User: How does a binder grip a site made mostly of loops, where aromatic and methionine side chains lie among charged groups and exposed backbone? The target is 5-oxoprolinase subunit PxpA, and the binder is a 63-residue minibinder.

Target: MAAIDINCDMGESFGNWQMGNDEAVMPYITSANIAGGYHAGDPHIMRETVELAAEHDVGIGVHPGLPDKMGFGRRKIDASPEEVRDYVVYQLGALTAFARRHGATVQHVKPHGAMYSMLSESPEHARAVMEGMLEVDDDLIYLATDMNIYEVAQDVDGLRAVFEGYVDLDYRADRSLIVEQTLEDRDPELVADRFVSIATEGVVEAANGEEISIPADSICIHGDNPNAVAVLEAIHDRVEKHEIDLVSLPEIV

Starting binder: RRIDPYEKYPNLLEWAKELAKKYGVSVKEALGMLLYRIAYKYGISDEEVEELIKEGEEKIKNL

Predicted structure:
């Protein structure tokens, strides 16, 4: 039976303004990447999001960003390896405090936006963050969004890492993502078929028709897409139909 | 740019004013919080976001 995780970014709203629907999406996923209050969210939103995840038995992870709430963490900010490590440790510690109140633990780290880009472009910064995670909790899992950073994680002693794939975006033949397509509703049946292909065979059809290898342990679903729930429902129908075991990241590594 | 955030999200200016009060920041900063988040979803460049922030400031000033 193939085992796979479904992850989704959560807690990225500001007060009464919401993009996406965390409450509607949470029942369908196995891991939540909860904003750490730097790029999005705040301490109250973090607590509410942790509570929602715990109610649905969803694995809790931090989605840390650079300290750039005005720019949603997408603007480049200078930070030394030690500084970005401490940004992650701070956000992780805050989330851990909320998780503990609900009898839950934090299982993983998935960096956001410009922080992700910084780590992807600098092994030095990536190692600093990865070592900082282990200093906090040596059971933490790094959720790697591309193969380059996944390979860096393999060289960090004692770190568990998983590789992430996508089904609601198209891949190019070189395994890069076509991100310009996020504005359109995706066909739920097409997305669910891609999910099965990755989960059972580790492959997907690229935009040019070529079959490519995506050996993902976790699939990211963009919860703020207009039909995200319909997509997740189609995925769950396929899971029941195929021999796929939806599990959180600790059961995969 | 393919979308106009002010048309797509008709309450955006009201949300910016509320966020400015909630977080104790300027309206400019609150517009940034919303528009950079929207831009991330729709692939709008940072340069275009800065123009949209100025546009939003002018819209609020004229209310």
């Amino acid at each position: 039976m193939a085992a796979i995780d479904i992850n989704c970014d959560m807690g990225e709203s500001f007060g009464n303004w919401q993009m996406g629907n965390d409450e509607a999406v949470m029942p369908y996923i196995t891991s939540a990447n909860i904003a750490g209050g730097y790029h999005a969210g705040d301490p109250h939103i973090m607590r509410e999001t942790v509570e929602l995840a715990a109610e649905h038995d969803v694995g809790i992870g931090v989605h840390p960003g650079l300290p750039d709430k005005m720019g949603f963490g997408r603007r480049k900010i200078d930070a030394s390896p030690e500084e970005v490590r401490d940004y992650v440790v701070y956000q992780l510690g805050a989330l851990t405090a909320f998780a503990r109140r609900h009898g839950a633990t934090v299982q993983h780290v998935k960096p956001h936006g410009a922080m992700y880009s910084m780590l992807s472009e600098s092994p030095e910064h990536a190692r600093a963050v990865m070592e900082g995670m282990l200093e906090v909790d040596d059971d933490l899992i790094y959720l790697a969004t591309d193969m380059n950073i996944y390979e860096v994680a393999q060289d960090v002693d004692g770190l568990r890492a998983v590789f992430e794939g996508y089904v609601d975006l198209d891949y190019r033949a070189d395994r890069s993502l076509i991100v310009e397509q996020t504005l359109e509703d995706r066909d739920p049946e097409l997305v669910a078929d891609r999910f099965v292909s990755i989960a059972t065979e580790g492959v997907v059809e690229a935009a040019n028709g070529e079959e490519i290898s995506i050996p993902a342990d976790s699939i990211c679903i963009h919860g703020d897409n207009p039909n995200a729930v319909a997509v997740l429902e189609a995925i769950h129908d396929r899971v029941e139909k195929h021999e796929i075991d939806l599990v959180s990241l600790p059961e995969i590594v | 740019r393919r979308i106009d955030p002010y048309e797509k999200y008709p309450n955006l200016l009201e949300w910016a004013k509320e966020l400015a009060k909630k977080y104790g920041v300027s309206v400019k900063e609150a517009l940034g919080m919303l528009l950079y988040r929207i831009a991330y979803k729709y692939g709008i460049s940072d340069e275009e976001v800065e123009e949209l922030i100025k546009e939003g400031e002018e819209k609020i000033k004229n209310l």

Expert: It has to cover the greasy patches while offering partners to the polar groups it buries. All structures and binding changes here are computed predictions, not measurements.

User: If asparagine in place of Tyr36 and tyrosine in place of Arg37 go into the binder, is the complex more or less stable?

Expert: Far less stable, by prediction. In helix 2, Tyr36 lies against target Gly71 and Arg75, while Arg37 touches target Trp17, Met19 and Phe72 and pairs with its Asp224. The candidate cannot be placed reliably, perhaps because it gives up both a ring at 36 and a charge at 37.

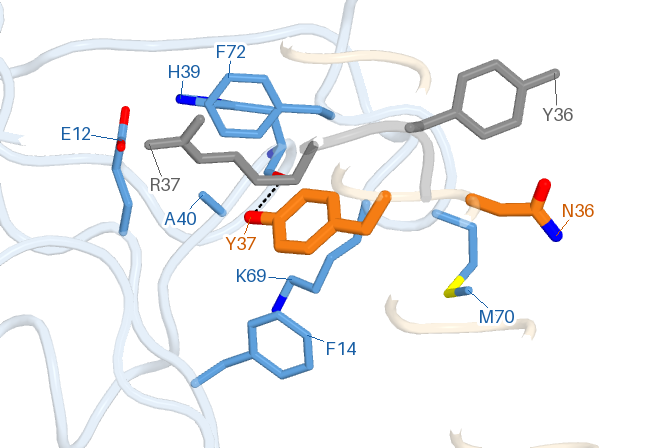
Asparagine in place of Tyr36 and tyrosine in place of Arg37, with old side chains gray, new ones orange and target residues, including Phe14, Met70 and Phe72, blue. These views use one predicted model apiece and draw its polar contacts as dashes; the text goes by what most predictions agree on, which may be fewer bonds.

User: Estimate whether lysine in place of both Arg37 and Tyr40 improves, impairs or maintains binding.

Expert: It is predicted to impair it severely, leaving no dependable pose. Position 37 stays positive, but position 40 loses the ring that rests on target Phe72 and Arg74, plausibly the greater cost.

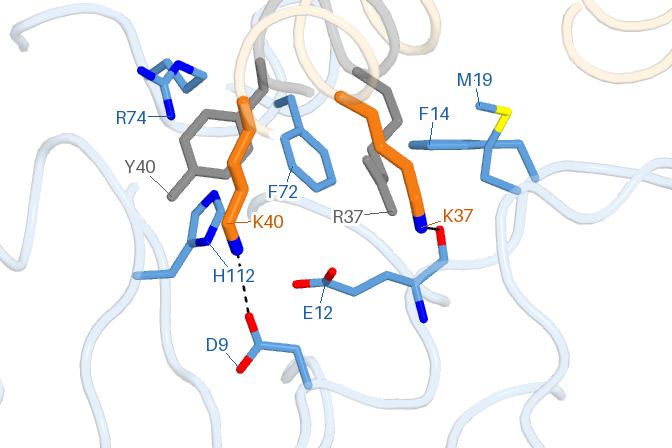
Lysine in place of Arg37 and Tyr40, near target Met19, Phe72 and Arg74.

User: How do tyrosine in place of Glu18 and asparagine in place of Gly43 change affinity?

Expert: They raise predicted affinity, and this candidate becomes the parent sequence for further mutations. Neither old residue touches the target steadily, nor does Tyr18, but the loop residue Asn43 hydrogen-bonds to the backbone of target Glu180. Binder Arg37 also gains a bond to the target's Met19 backbone, and binder Glu50 a salt bridge with target Arg75. Either mutation could be responsible.

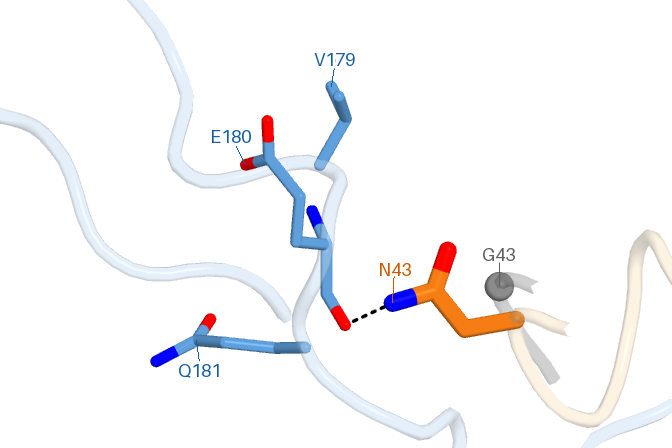
Asparagine in place of Gly43, near target Val179, Glu180 and Gln181.

User: True or false: phenylalanine in place of Leu19, leucine in place of Lys28 and arginine in place of Lys41 would outperform the parent sequence.

Expert: False, the candidate is expected to underperform. Phe19 reaches target Trp17 as well as Phe14, and Arg41 keeps lysine's bond to the target's Asp224 backbone. However, Leu28 largely loses contact with target Met70, and the recently gained links to target Met19 and Arg75 disappear, which may outweigh the added packing.

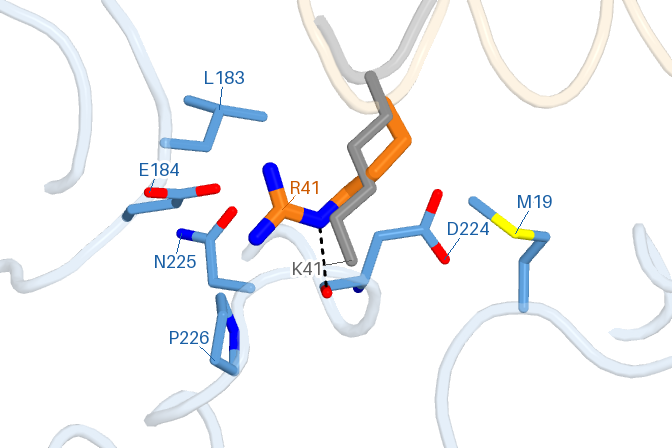
Arginine in place of Lys41, near target Met19, Asp224 and Pro226.

User: With arginine in place of Met33, aspartate in place of Tyr42 and valine in place of Ile53, is the complex more or less stable?

Expert: Much less stable in the model, with no trustworthy placement. Tyr42 and Ile53 only graze the target, whereas Met33 nestles against target Phe14 and Lys69 and bonds backbone to backbone with its Met70. A positive charge probably suits that spot poorly.

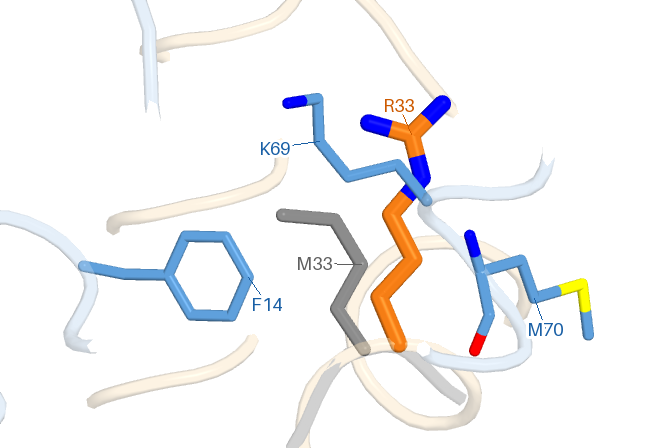
Arginine in place of Met33, overlaid on the parent's pose near target Phe14, Lys69 and Met70.

User: Do arginine in place of Tyr23 and valine in place of Ala39 improve, impair or maintain binding?

Expert: They greatly impair predicted binding, and the pose is uncertain. Tyr23, in helix 1, touches target Phe14 and hydrogen-bonds to target Asp42, a double role arginine may not fill. Ala39 only brushes target Arg74, though valine could strain the helix.

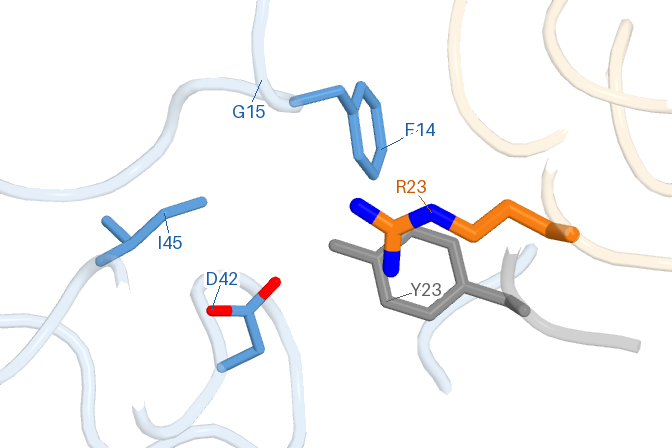
Arginine in place of Tyr23, near target Phe14 and Asp42.

User: How does lysine in place of both Trp15 and Asn43 change affinity?

Expert: It lowers computed affinity. Trp15 covers target Asn16 and Trp17, but Lys15 reaches only the former, and Lys43 loses the backbone bond to target Glu180. Either loss could matter.

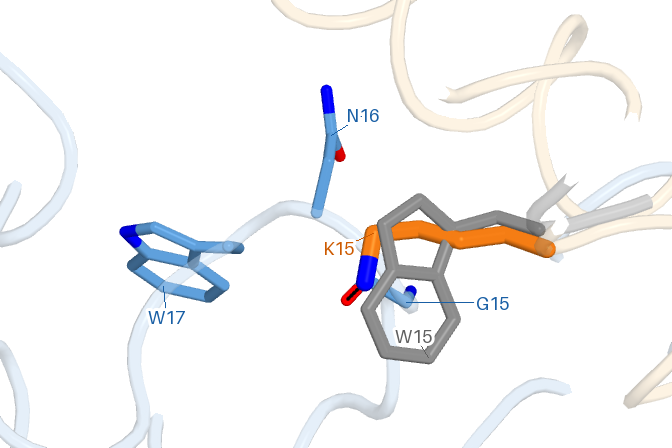
Lysine in place of Trp15, near target Asn16 and Trp17.

User: True or false: asparagine in place of Tyr9, lysine in place of Ile38 and arginine in place of Glu50 would beat the parent sequence.

Expert: False, predicted binding is far weaker, with no settled pose. Tyr9 touches target Met19, Ile38 touches target Trp17 and Met19, and Glu50 pairs with target Arg75. The mutations plausibly put charge on a greasy patch and turn an attraction into repulsion.

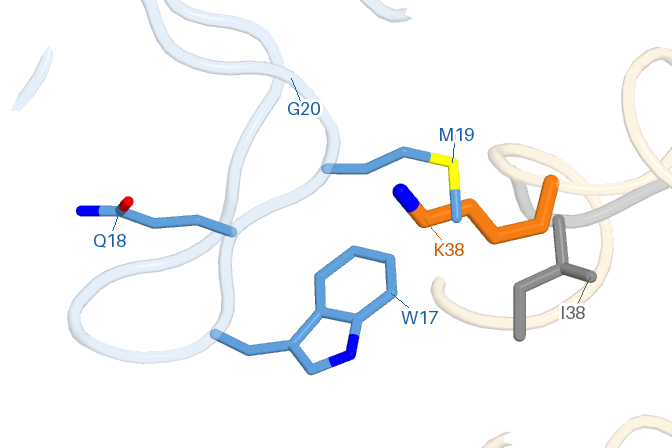
Lysine in place of Ile38, overlaid on the parent's pose near target Trp17 and Met19.

User: Would leucine in place of Glu29 and arginine in place of Lys41 make the complex more or less stable?

Expert: Far less stable, as modelled, and its geometry is unclear. Glu29 leans on target Met70, while Lys41 lies along target Met19 and bonds to the target's Asp224 backbone. Both candidates with Arg41 fare worse, but neither isolates it.

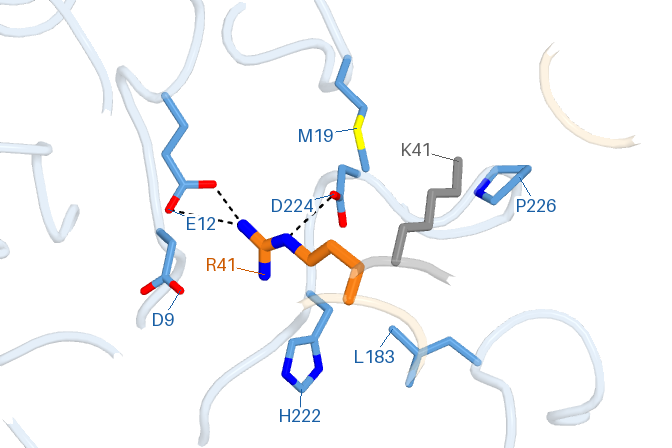
Arginine in place of Lys41, near target Glu12, Met19 and Asp224.

User: Estimate the effect on binding of tryptophan in place of Arg37 and tyrosine in place of Lys41.

Expert: A large impairment is predicted, without a reliable pose. Both original side chains run along target Met19 and offer positive tips to target Asp224. Bulky neutral rings probably cannot do the same.

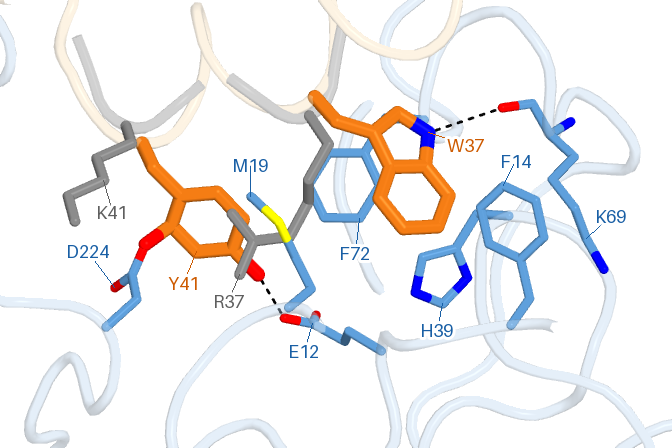
Tryptophan in place of Arg37 and tyrosine in place of Lys41, near target Met19, Phe72 and Asp224.

User: What happens to affinity with methionine in place of Leu34 and asparagine in place of Asp46?

Expert: Predicted affinity rises, and both mutations join the parent sequence. Met34 keeps leucine's contact with target Trp17. In helix 3, Asn46 trades a salt bridge with target Arg74 for hydrogen bonds to its side chain and backbone. Binder Tyr18 and Tyr23 gain bonds to the backbone of target Asn16 and Gly15, respectively, although the bond to target Met19 and the salt bridge with target Arg75 go. Closer pairing with the loop backbones may explain the gain.

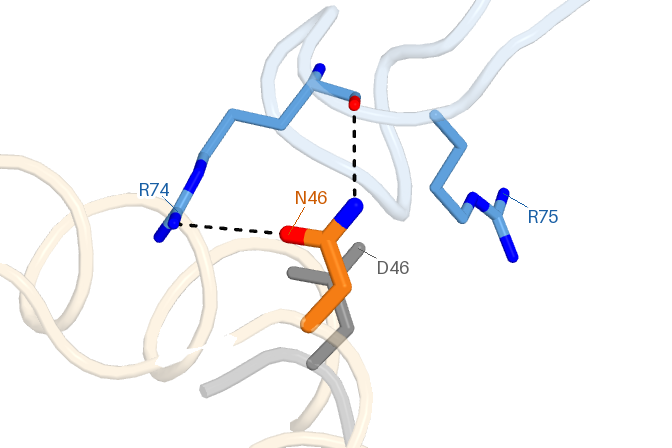
Asparagine in place of Asp46, near target Arg74 and Arg75.

User: True or false: phenylalanine in place of Tyr36 and proline in place of Tyr42 would outperform this parent sequence.

Expert: False, it is expected to fall far short, with no clear placement. Tyr36, lying against target Gly71, Arg74 and Arg75, loses its hydroxyl. Tyr42 has no steady target contact, but proline there could distort helix 2.

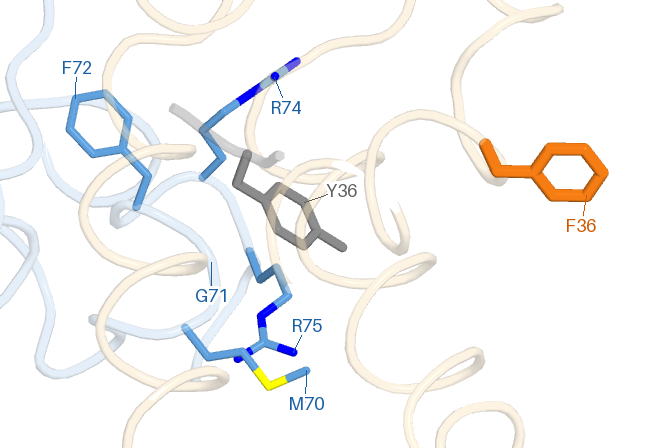
Phenylalanine in place of Tyr36, overlaid on the parent's pose near target Gly71, Arg74 and Arg75.

User: With phenylalanine in place of Tyr36, glutamate in place of Lys41 and leucine in place of Ile44, is the complex more or less stable?

Expert: Much less stable, by prediction. Phe36 retains target Gly71 and Arg75 but loses Arg74, while Leu44 preserves the backbone bond to that arginine. Glu41 leaves target Met19 and Asp224 for target Leu183, making repulsion from the aspartate a likely contributor.

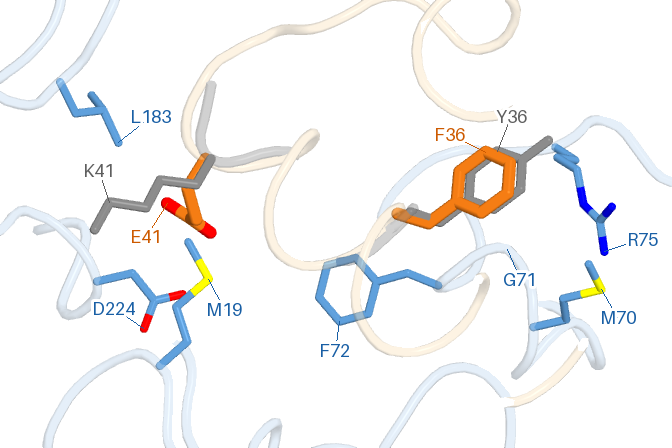
Phenylalanine in place of Tyr36 and glutamate in place of Lys41, near target Gly71, Leu183 and Asp224.

User: Do isoleucine in place of Arg37 and threonine in place of Tyr40 improve, impair or maintain binding?

Expert: They sharply impair modelled binding, leaving the pose unresolved. Both original residues touch target Phe72, and Arg37 also reaches target Asp224 and the target's Glu12 backbone. Short, branched side chains probably lack that reach, and threonine suits helices poorly.

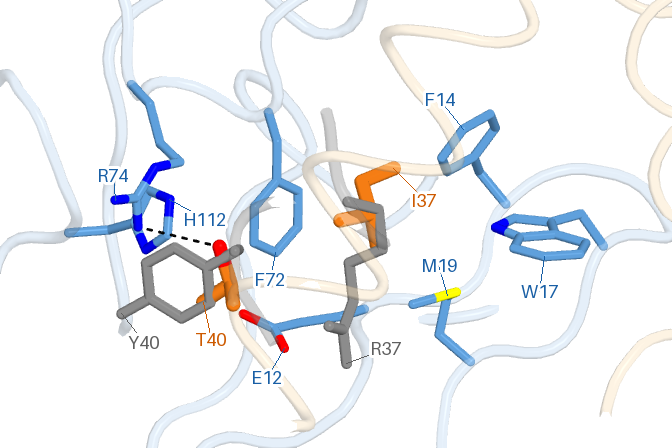
Isoleucine in place of Arg37 and threonine in place of Tyr40, near target Glu12, Phe72 and Arg74.

User: How do lysine in place of Arg37, glycine in place of Ala39 and proline in place of Ser45 change affinity?

Expert: They raise computed affinity, and all three enter the parent sequence. Lys37 keeps the bond to the target's Glu12 backbone and the packing on its Trp17, Met19 and Phe72, but drops the salt bridge. Gly39 loses a backbone bond to target Arg74, which Pro45, like serine, only skims, and binder Tyr9 leaves target Met19. These contacts do not explain the gain, though proline might stiffen the loop.

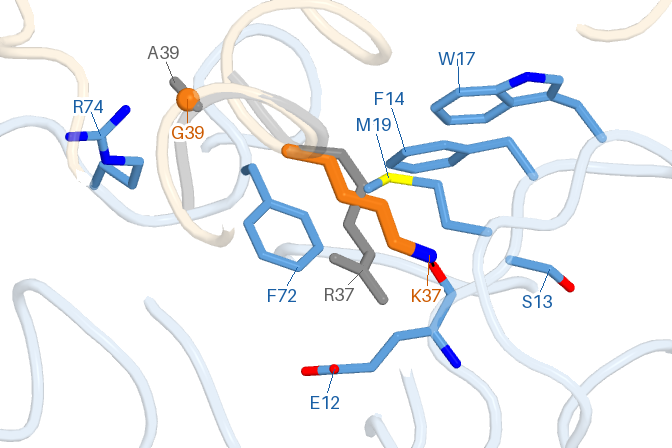
Lysine in place of Arg37 and glycine in place of Ala39, near target Glu12, Trp17 and Arg74.

User: True or false: asparagine in place of Lys41, aspartate in place of Tyr42 and glutamate in place of Asn46 would beat the parent sequence.

Expert: False, predicted binding is far weaker, and the pose changes. In the parent, Lys41 bonds to target Asp224 and Asn225, Tyr42 to target Glu184, and Asn46 to target Arg74. Asn41 and Glu46 make no steady contact, and Asp42 lands on target Trp17. The added negative charge may be unwelcome near the target's acidic residues.

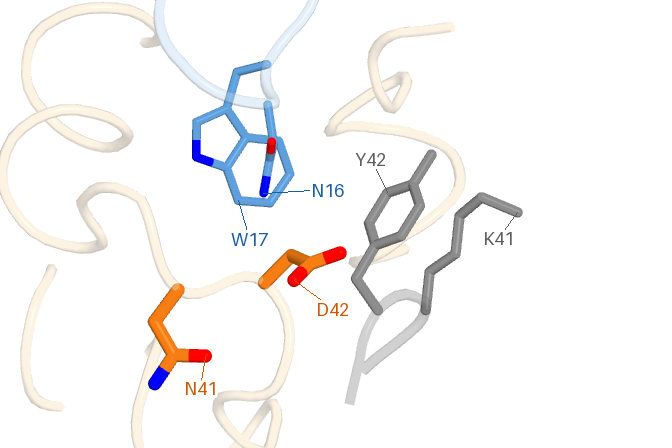
Asparagine in place of Lys41 and aspartate in place of Tyr42, with the old binder overlaid on the new pose near target Asn16 and Trp17.

User: Would leucine in place of Met34 and glutamate in place of Tyr36 make the complex more or less stable?

Expert: Far less stable in the model, with no dependable pose. Leu34 sits against target Trp17 in earlier parents, so suspicion falls on Glu36, which removes the ring lying along target Gly71, Arg74 and Arg75.

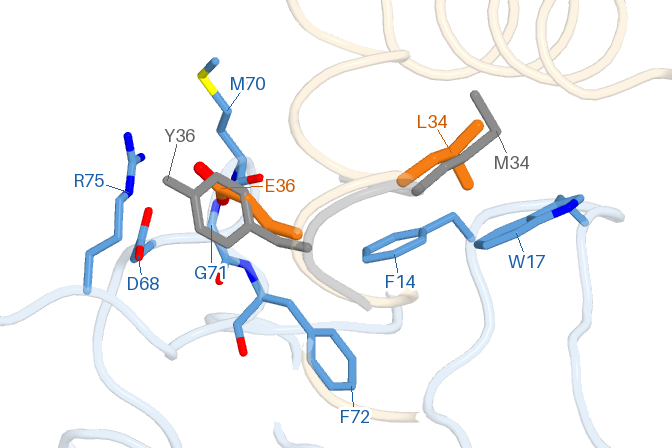
Leucine in place of Met34 and glutamate in place of Tyr36, overlaid on the parent's pose near target Trp17, Gly71 and Arg75.

User: Which sequence is best overall?

Expert: The one carrying Tyr18, Met34, Lys37, Gly39, Asn43, Pro45 and Asn46. It is predicted to bind far better than the start, with a confidently modelled interface.

Final binder: RRIDPYEKYPNLLEWAKYLAKKYGVSVKEALGMMLYKIGYKYNIPNEEVEELIKEGEEKIKNL

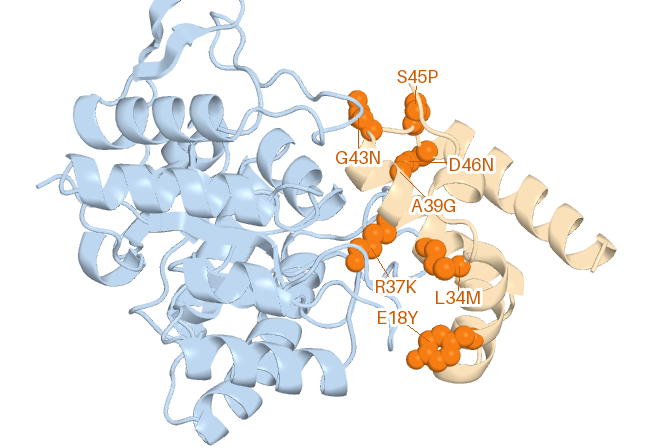
The final complex, with the target pale blue, the binder pale orange and side chains that differ from the start as orange spheres.

User: What does this target want from a binder?

Expert: The predictions favor an interface built on helix 2, although individual roles are inferred because the mutations come in groups. Binder positions 33, 34 and 38 suit hydrophobic side chains that cover target Phe14, Trp17, Met19 and Met70. Tyrosines at 36 and 40 line the target loop from Gly71 to Arg75. Long, positive side chains fit beside target Met19: lysine or arginine at 37 to reach the target's Glu12 backbone, and lysine at 41 for its Asp224.

Around that core, the predictions favor binder Trp15 against target Trp17, binder Tyr18 and Tyr23 bonding to loop backbone, and asparagines at 43 and 46 beside target Val179 and Arg74. They disfavor candidates that put charge at 33 or 38, strip the rings from 15, 23, 36 or 40, place aromatic or short side chains at 37 or 41, or introduce acid at 41 or proline within helix 2.